# Mutating a nanobody against the TipAS antibiotic-recognition domain

An aspartate keeps unusual company at this site on the TipAS antibiotic-recognition domain-containing protein: its negative charge lies near the aromatic side chains of the target's helices. The structures and affinity changes described here are computed predictions, and none has been checked by experiment.

Target sequence: MSQTEGARLFREAWIAGVHQHFPGEPKAGYVTPWADTPQWEREAAGSVYEQVRQFVEASDGRTSRLSREQKSRFVATCWTAQMFKHFDDPKPGYVADWSGLPAWQQETDADIFEAIEKSLS

Starting nanobody: QLQLVESGGGLVQAGGSMRLSCAASTNNFISEMGWHRQAPGKQRELVAKINYEGTNYADSVKGRFTISRDNTKNTVYLQMNSLKVEDTAVYYCAAVLGRGFEDYWGQGTQVTVSS

A model of the two together, with the target as the first chain:
Amino acid sequence: MSQTEGARLFREAWIAGVHQHFPGEPKAGYVTPWADTPQWEREAAGSVYEQVRQFVEASDGRTSRLSREQKSRFVATCWTAQMFKHFDDPKPGYVADWSGLPAWQQETDADIFEAIEKSLS
Amino acid sequence: QLQLVESGGGLVQAGGSMRLSCAASTNNFISEMGWHRQAPGKQRELVAKINYEGTNYADSVKGRFTISRDNTKNTVYLQMNSLKVEDTAVYYCAAVLGRGFEDYWGQGTQVTVSS
């Protein structure tokens, strides 16, 4: 899968996870469709996709034995690095440690990891 | 540090017009921008927002206020016409970057409508 196709997979898994886990109605800006997703955000998603892909491949697929929390922490950490790459001094809610993220975001990040795993099997 | 800078507030007579501006300090496109307001003794409320779906307005301002944006500058505008005394509030610019749970907020600009 190309990095662009991986970025789209990431974004679509994020949108699906938000719709499933967010309490109430998510802000439209949280679920911007792929076609309207800003270039910086597509680049960030592609980078995180590539990090997850490499991690799965380096384990010979044994990432399937990780907990959802372990998977979620991995995605959240990779995303935080992308926020620092694209913005000087991002607001805390965009770079919060995994334990400071709302539960809906923690679940969505686990979903993203698992969607990428599935795409590689 | 991403900053939202509001301008254009002040004193205006009822029935008058005023235009607010808000510029973001980043060249990265921002998925959603908008305006909220807080009158004395009231909770902050959405006034207008603009995103990929288009524009949305609070019922109390429909037909009188228009939100627009310049995507090349990450600048959002609020054109306020037919102003009423009840529109008196501090107006805050807000931005949503997509992934994250905190909005970015400006410091606010006072709009005062006199009878």

Numbering runs sequentially along each chain, not by an antibody scheme. Each trial mutates the best design so far, which I call the template.

## Trial 1: Y52T

Binder Y52, in CDR2, lies against target A28, T32, P33 and D36. With threonine in its place, predicted affinity falls sharply. The variant cannot be placed reliably on the target, perhaps because threonine is too short to cover the patch under the ring.

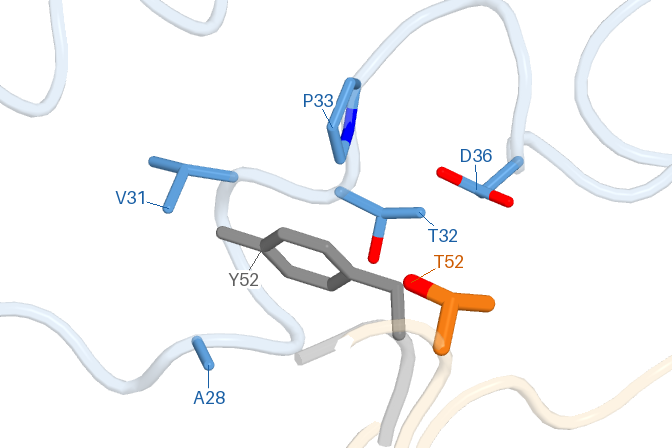
Y52T laid onto the template's pose, with the old side chain gray, the new one orange, and target A28, V31, T32, P33 and D36 blue. Throughout, dashed lines are the polar contacts of just the one model drawn; the discussion ignores those that don't recur across predictions.

## Trial 2: F29L

Leucine replaces binder F29, a CDR1 residue that rests on target P38 and hydrogen-bonds through its backbone to target W40. Predicted affinity falls. Both interactions survive, so the contacts offer no explanation, though a flat ring may suit the proline better than a branched chain does.

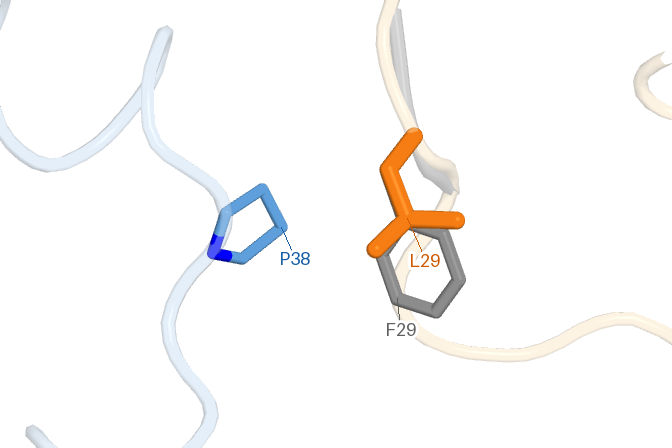
F29L beside target P38.

## Trial 3: L97G

In CDR3, binder L97 touches target F87 and Y94, with a backbone hydrogen bond to the latter. Mutating it to glycine brings a large fall in predicted affinity, and no dependable pose emerges. Removing the side chain probably empties a hydrophobic space and loosens the loop.

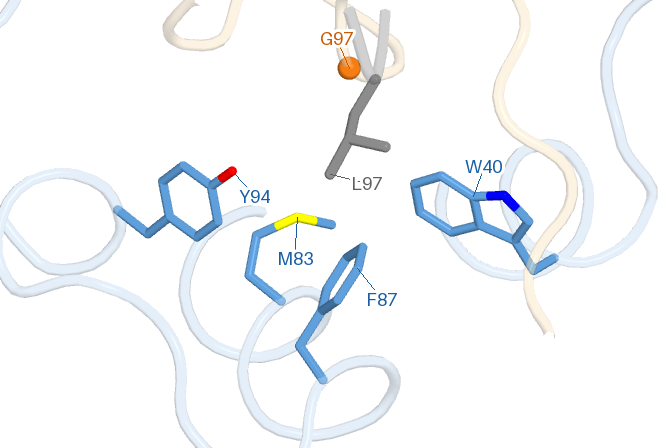
L97G with target W40, M83, F87 and Y94.

## Trial 4: Y52V

Valine now takes the place of binder Y52 over target A28, T32, P33 and D36. Predicted affinity falls steeply, and the binding mode is again uncertain. Valine and threonine share a shape but differ in polarity, which suggests that what both lack is tyrosine's reach and broad face.

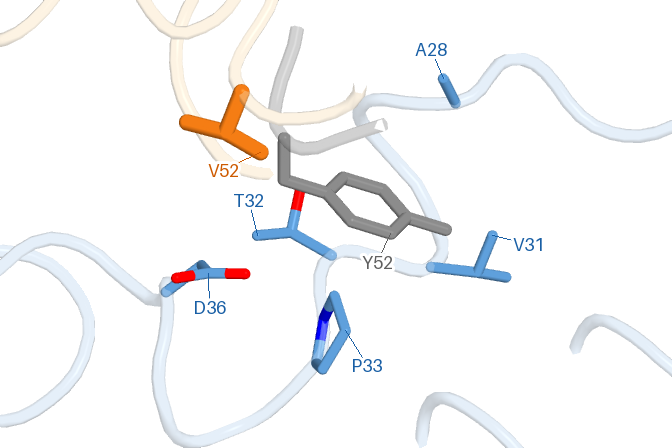
Y52V near target A28, V31, T32, P33 and D36.

## Trial 5: V96W

Binder V96, in CDR3, contacts target G29 and Y30. When it becomes tryptophan, predicted affinity rises, and V96W enters the template.

The indole keeps those neighbors and extends to target K27. Elsewhere, binder Q1 reaches target D89, and binder F101 gains a main-chain hydrogen bond with target G93 while leaving target L101. The salt bridge from binder D103 to target K27 is lost. Glycine leaves the target's backbone exposed, so a wide ring plausibly covers this surface better, although the other shifts may contribute.

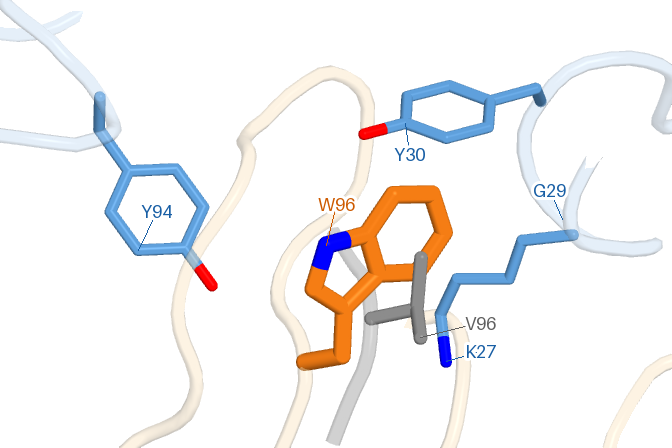
V96W with target K27, G29, Y30 and Y94.

## Trial 6: W96Q

The new binder W96, spanning target K27, G29 and Y30, is changed to glutamine. Predicted affinity falls. Glutamine only grazes target K27, Y30 and Y94, while binder L2 picks up target F87. A slim polar side chain seems unable to replace the indole's packing.

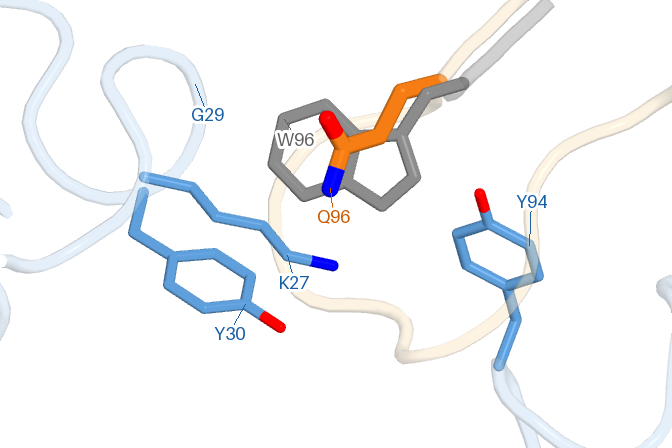
W96Q beside target K27, G29, Y30 and Y94.

## Trial 7: R99Y

Binder R99, in CDR3, lies against target F10, W14 and W79 and forms a salt bridge with D109, the aspartate among the target's aromatics. Substituting tyrosine makes predicted affinity fall a long way.

The ring contacts target W14, Y30, Y94, W104 and Q105 and hydrogen-bonds to Q105, while binder Y52 gains a bond to the backbone of target A28. Apparently none of this compensates for losing arginine, which can both lie along aromatic rings and pair with a carboxylate.

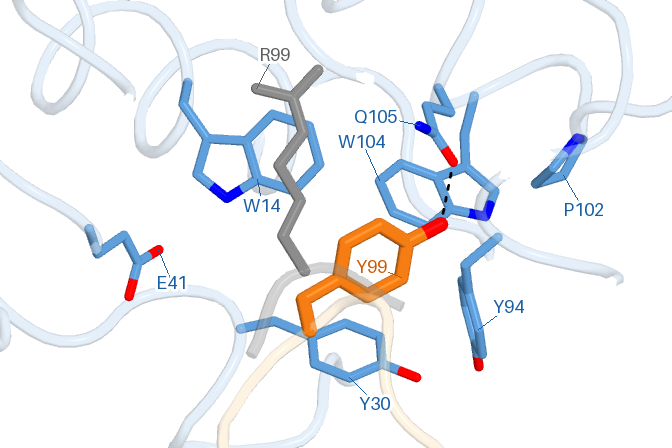
R99Y among target residues including W14, Y30, Y94, W104 and Q105.

## Trial 8: W96M

Methionine stands in for binder W96 against target K27, G29 and Y30. The result is a fall in predicted affinity. Methionine reaches the same residues, but binder R99 loses touch with target F10. A flexible chain may offer less surface, and less support to CDR3, than a rigid indole.

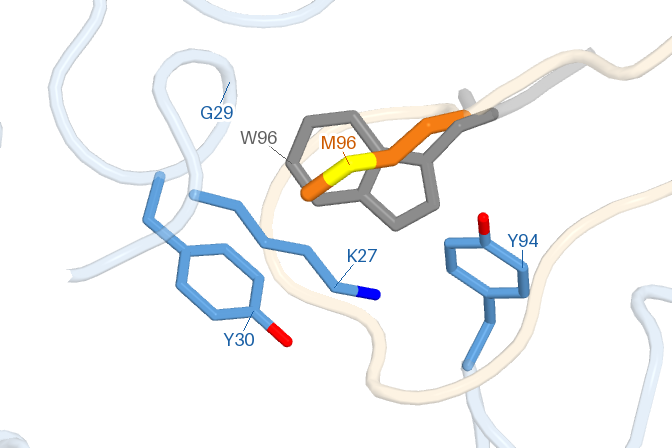
W96M with target K27, G29, Y30 and Y94.

## Trial 9: N28F

Binder N28, in CDR1, sits against target W40 and F87 and hydrogen-bonds to the backbone of target H86. With phenylalanine here, predicted affinity falls heavily. The ring still meets W40 and F87 but cannot make the hydrogen bond, and its bulk probably adds to the cost.

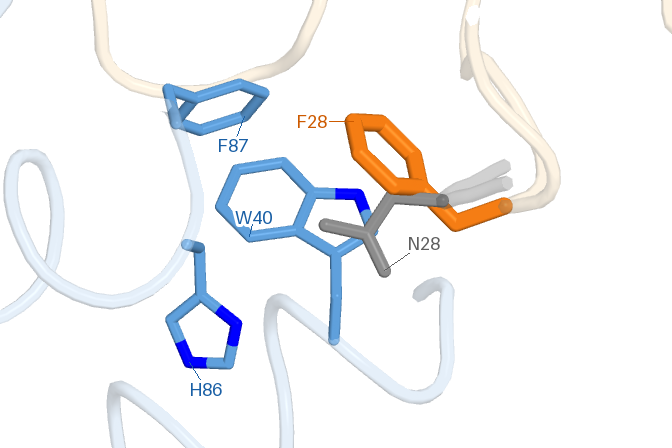
N28F next to target W40, H86 and F87.

## Trial 10: R99I

Isoleucine replaces binder R99, the partner of target D109 and neighbor of target F10, W14 and W79. Predicted affinity falls sharply. Isoleucine contacts only target W14 and Y30, although binder D103 regains its salt bridge to target K27. The side chain likely lacks both the length and the charge this pocket needs.

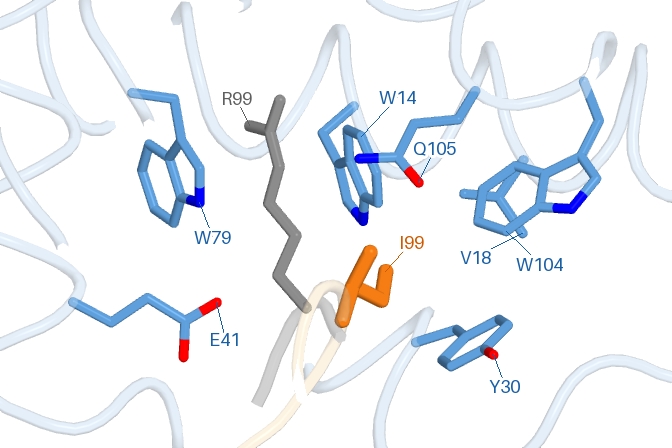
R99I with target residues including W14, Y30, E41 and W79.

## Trial 11: R99L

Binder R99, with its aromatic contacts and salt bridge to target D109, next becomes leucine. There is a large fall in predicted affinity. The pose is too uncertain to read contacts from, but the result fits the idea that hydrophobicity alone is insufficient here.

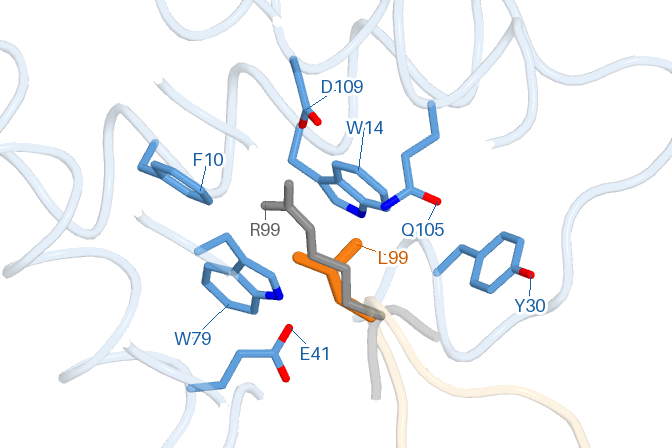
R99L with target residues including F10, W14, W79 and D109.

## Trial 12: W96Y

This mutation puts tyrosine where binder W96 covers target K27, G29 and Y30. Predicted affinity falls. Tyrosine keeps G29 and Y30 and trades K27 for target Y94, and binder G100 loses a backbone hydrogen bond to target Y30. The indole's particular size and shape seem to matter beyond its being aromatic.

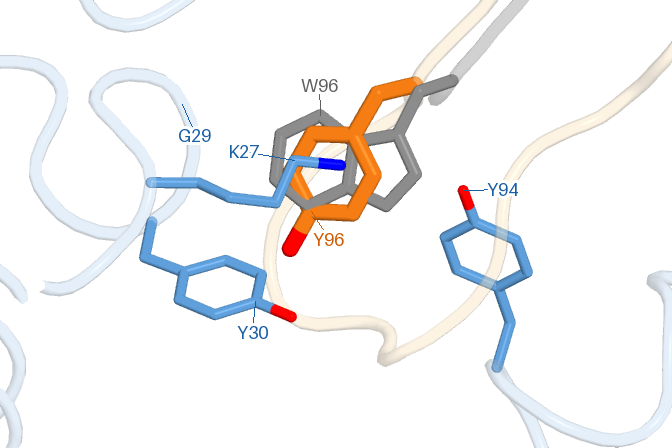
W96Y against target K27, G29, Y30 and Y94.

## Trial 13: N28V

Valine is tried at binder N28, which touches target W40 and F87 and bonds to the main chain of target H86. Here predicted affinity falls. The aromatic contacts remain, and binder Q1 gains a hydrogen bond to the backbone of target D89, but the H86 bond is gone. Valine may cost less than phenylalanine because it is closer to asparagine in size.

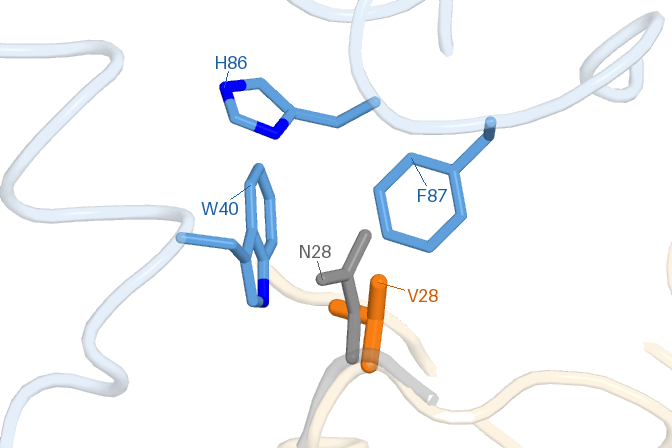
N28V with target W40, H86 and F87.

## Trial 14: L97W

Binder L97, which contacts target F87 and Y94 and bonds to Y94 through its backbone, is enlarged to tryptophan. Predicted affinity falls steeply. The indole adds target W40 to those neighbors, the backbone bond disappears, and binder F101 regains target L101. These changes do not clearly account for so large a fall; the fused rings may simply be an awkward fit.

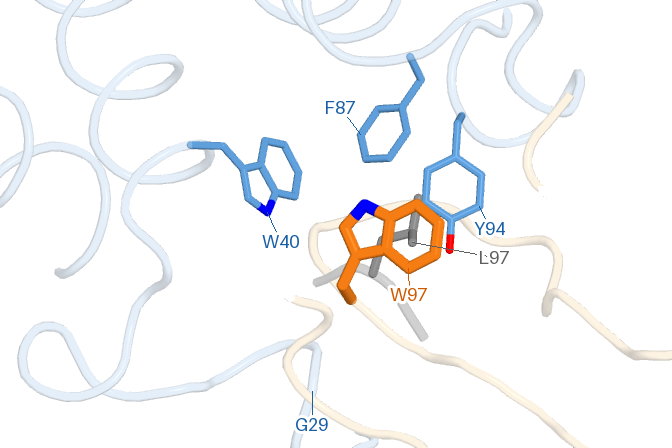
L97W, with the old binder laid onto the new pose, near target G29, W40, F87 and Y94.

## Trial 15: R99Q

Glutamine takes over from binder R99 beside target F10, W14, W79 and D109. Predicted affinity falls far below the template's. Glutamine retains W14 and W79 but loses F10 and the salt bridge, and binder Q1 parts from target D89. Aromatic, aliphatic and neutral polar replacements have all fared badly, pointing to arginine's combination of length and positive charge.

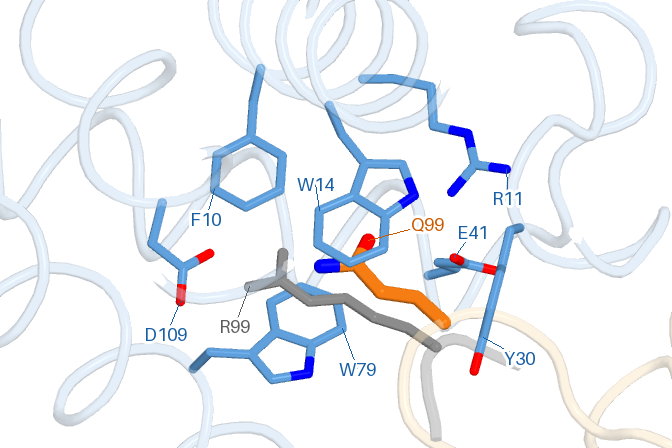
R99Q among target residues including F10, W14, W79 and D109.

## Trial 16: N28R

Arginine replaces binder N28 at its contacts with target W40, F87 and the H86 backbone. Predicted affinity falls. Yet arginine preserves all of these and adds packing and another hydrogen bond with H86, while binder Y52 bonds to the backbone of target A28. The contacts do not explain the loss, though ordering and desolvating a long charged chain could outweigh the gains.

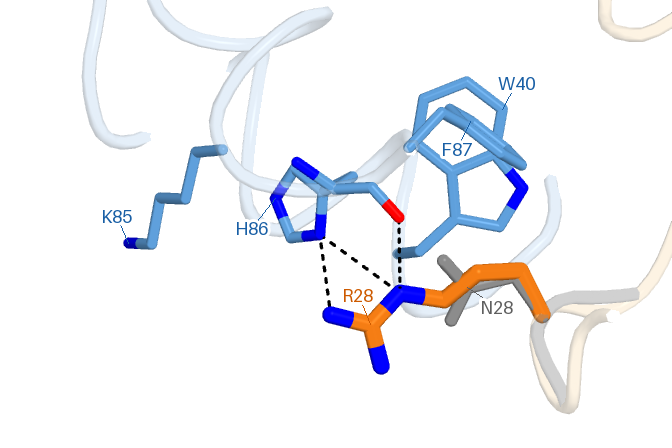
N28R beside target W40, K85, H86 and F87.

## Trial 17: L97Y

Tyrosine goes in at binder L97, which lies against target F87 and Y94 and has a backbone bond to Y94. Predicted affinity rises, so L97Y joins V96W in the template.

The ring meets target W40, F87 and Y94, and binder I30 now touches F87 too. Tryptophan reached the same target residues and likewise gave up the backbone bond, so neither feature separates the two outcomes. My inference is that a single ring fits this aromatic cluster where an indole is too wide.

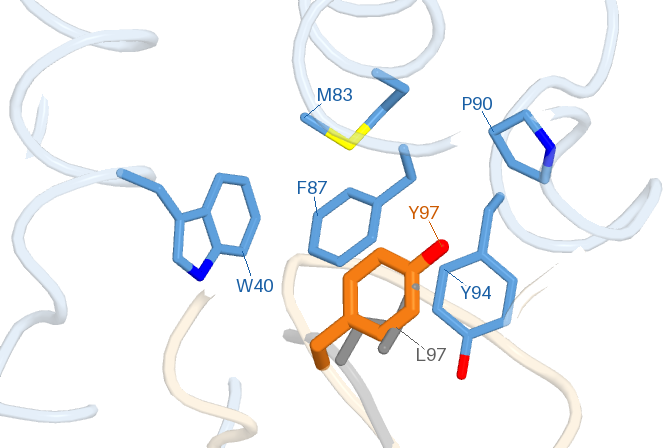
L97Y with target W40, M83, F87, P90 and Y94.

## Trial 18: Y104R

At the end of CDR3, binder Y104 leans on target K91 and Y94 and hydrogen-bonds to the K91 backbone. On mutation to arginine, predicted affinity falls sharply, leaving no trustworthy pose. Losing the ring and bringing a positive charge near the lysine may both contribute.

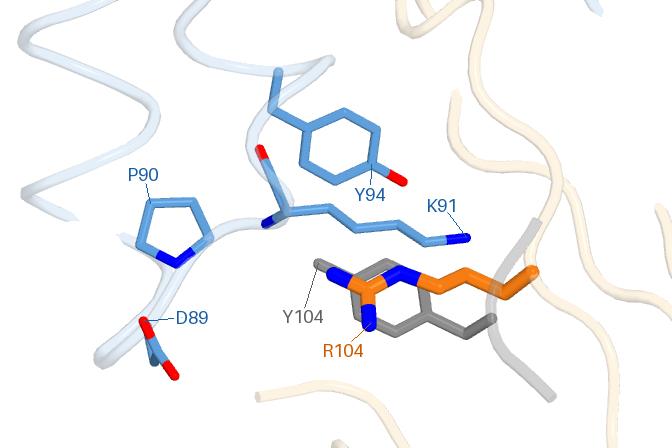
Y104R near target D89, P90, K91 and Y94.

## The V96W+L97Y design

The best design overall is V96W+L97Y. Its predicted affinity is far above that of the starting nanobody, and its interface is modelled with confidence.

Final sequence: QLQLVESGGGLVQAGGSMRLSCAASTNNFISEMGWHRQAPGKQRELVAKINYEGTNYADSVKGRFTISRDNTKNTVYLQMNSLKVEDTAVYYCAAWYGRGFEDYWGQGTQVTVSS

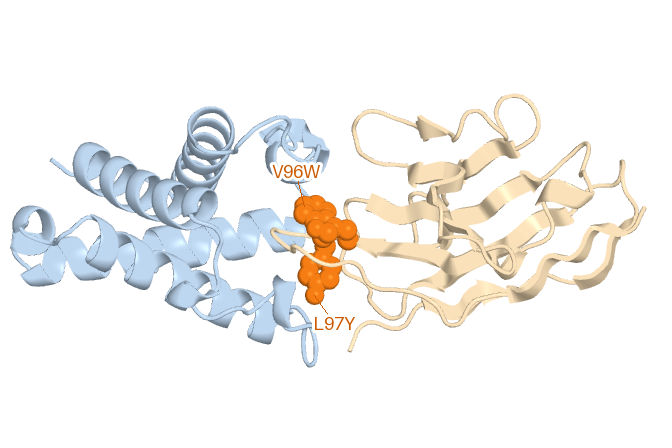
The whole final complex, with the target pale blue, the binder pale orange, and the V96W+L97Y side chains as orange spheres.

## What this target wants

The predictions favor a CDR3 that combines a well-placed charge with fitted aromatic rings. Binder position 99 wants arginine, to pair with target D109 beside F10, W14 and W79. Position 96 does best with tryptophan across target K27, G29 and Y30, and position 97 with tyrosine against target W40, F87 and Y94. Binder Y104 is worth keeping next to target K91 and Y94.

In the other loops, the models prefer tyrosine at binder position 52 over the patch around target P33, phenylalanine at 29 on target P38, and a compact asparagine at 28 that bonds to the backbone of target H86.

They argue against neutral residues at binder position 99, short branched ones at 52, smaller ones at 96, glycine or tryptophan at 97, hydrophobic or long side chains at 28, and arginine at 104. Extra contacts alone are a poor guide: both N28R and L97W touch more of the target, and both lower predicted affinity.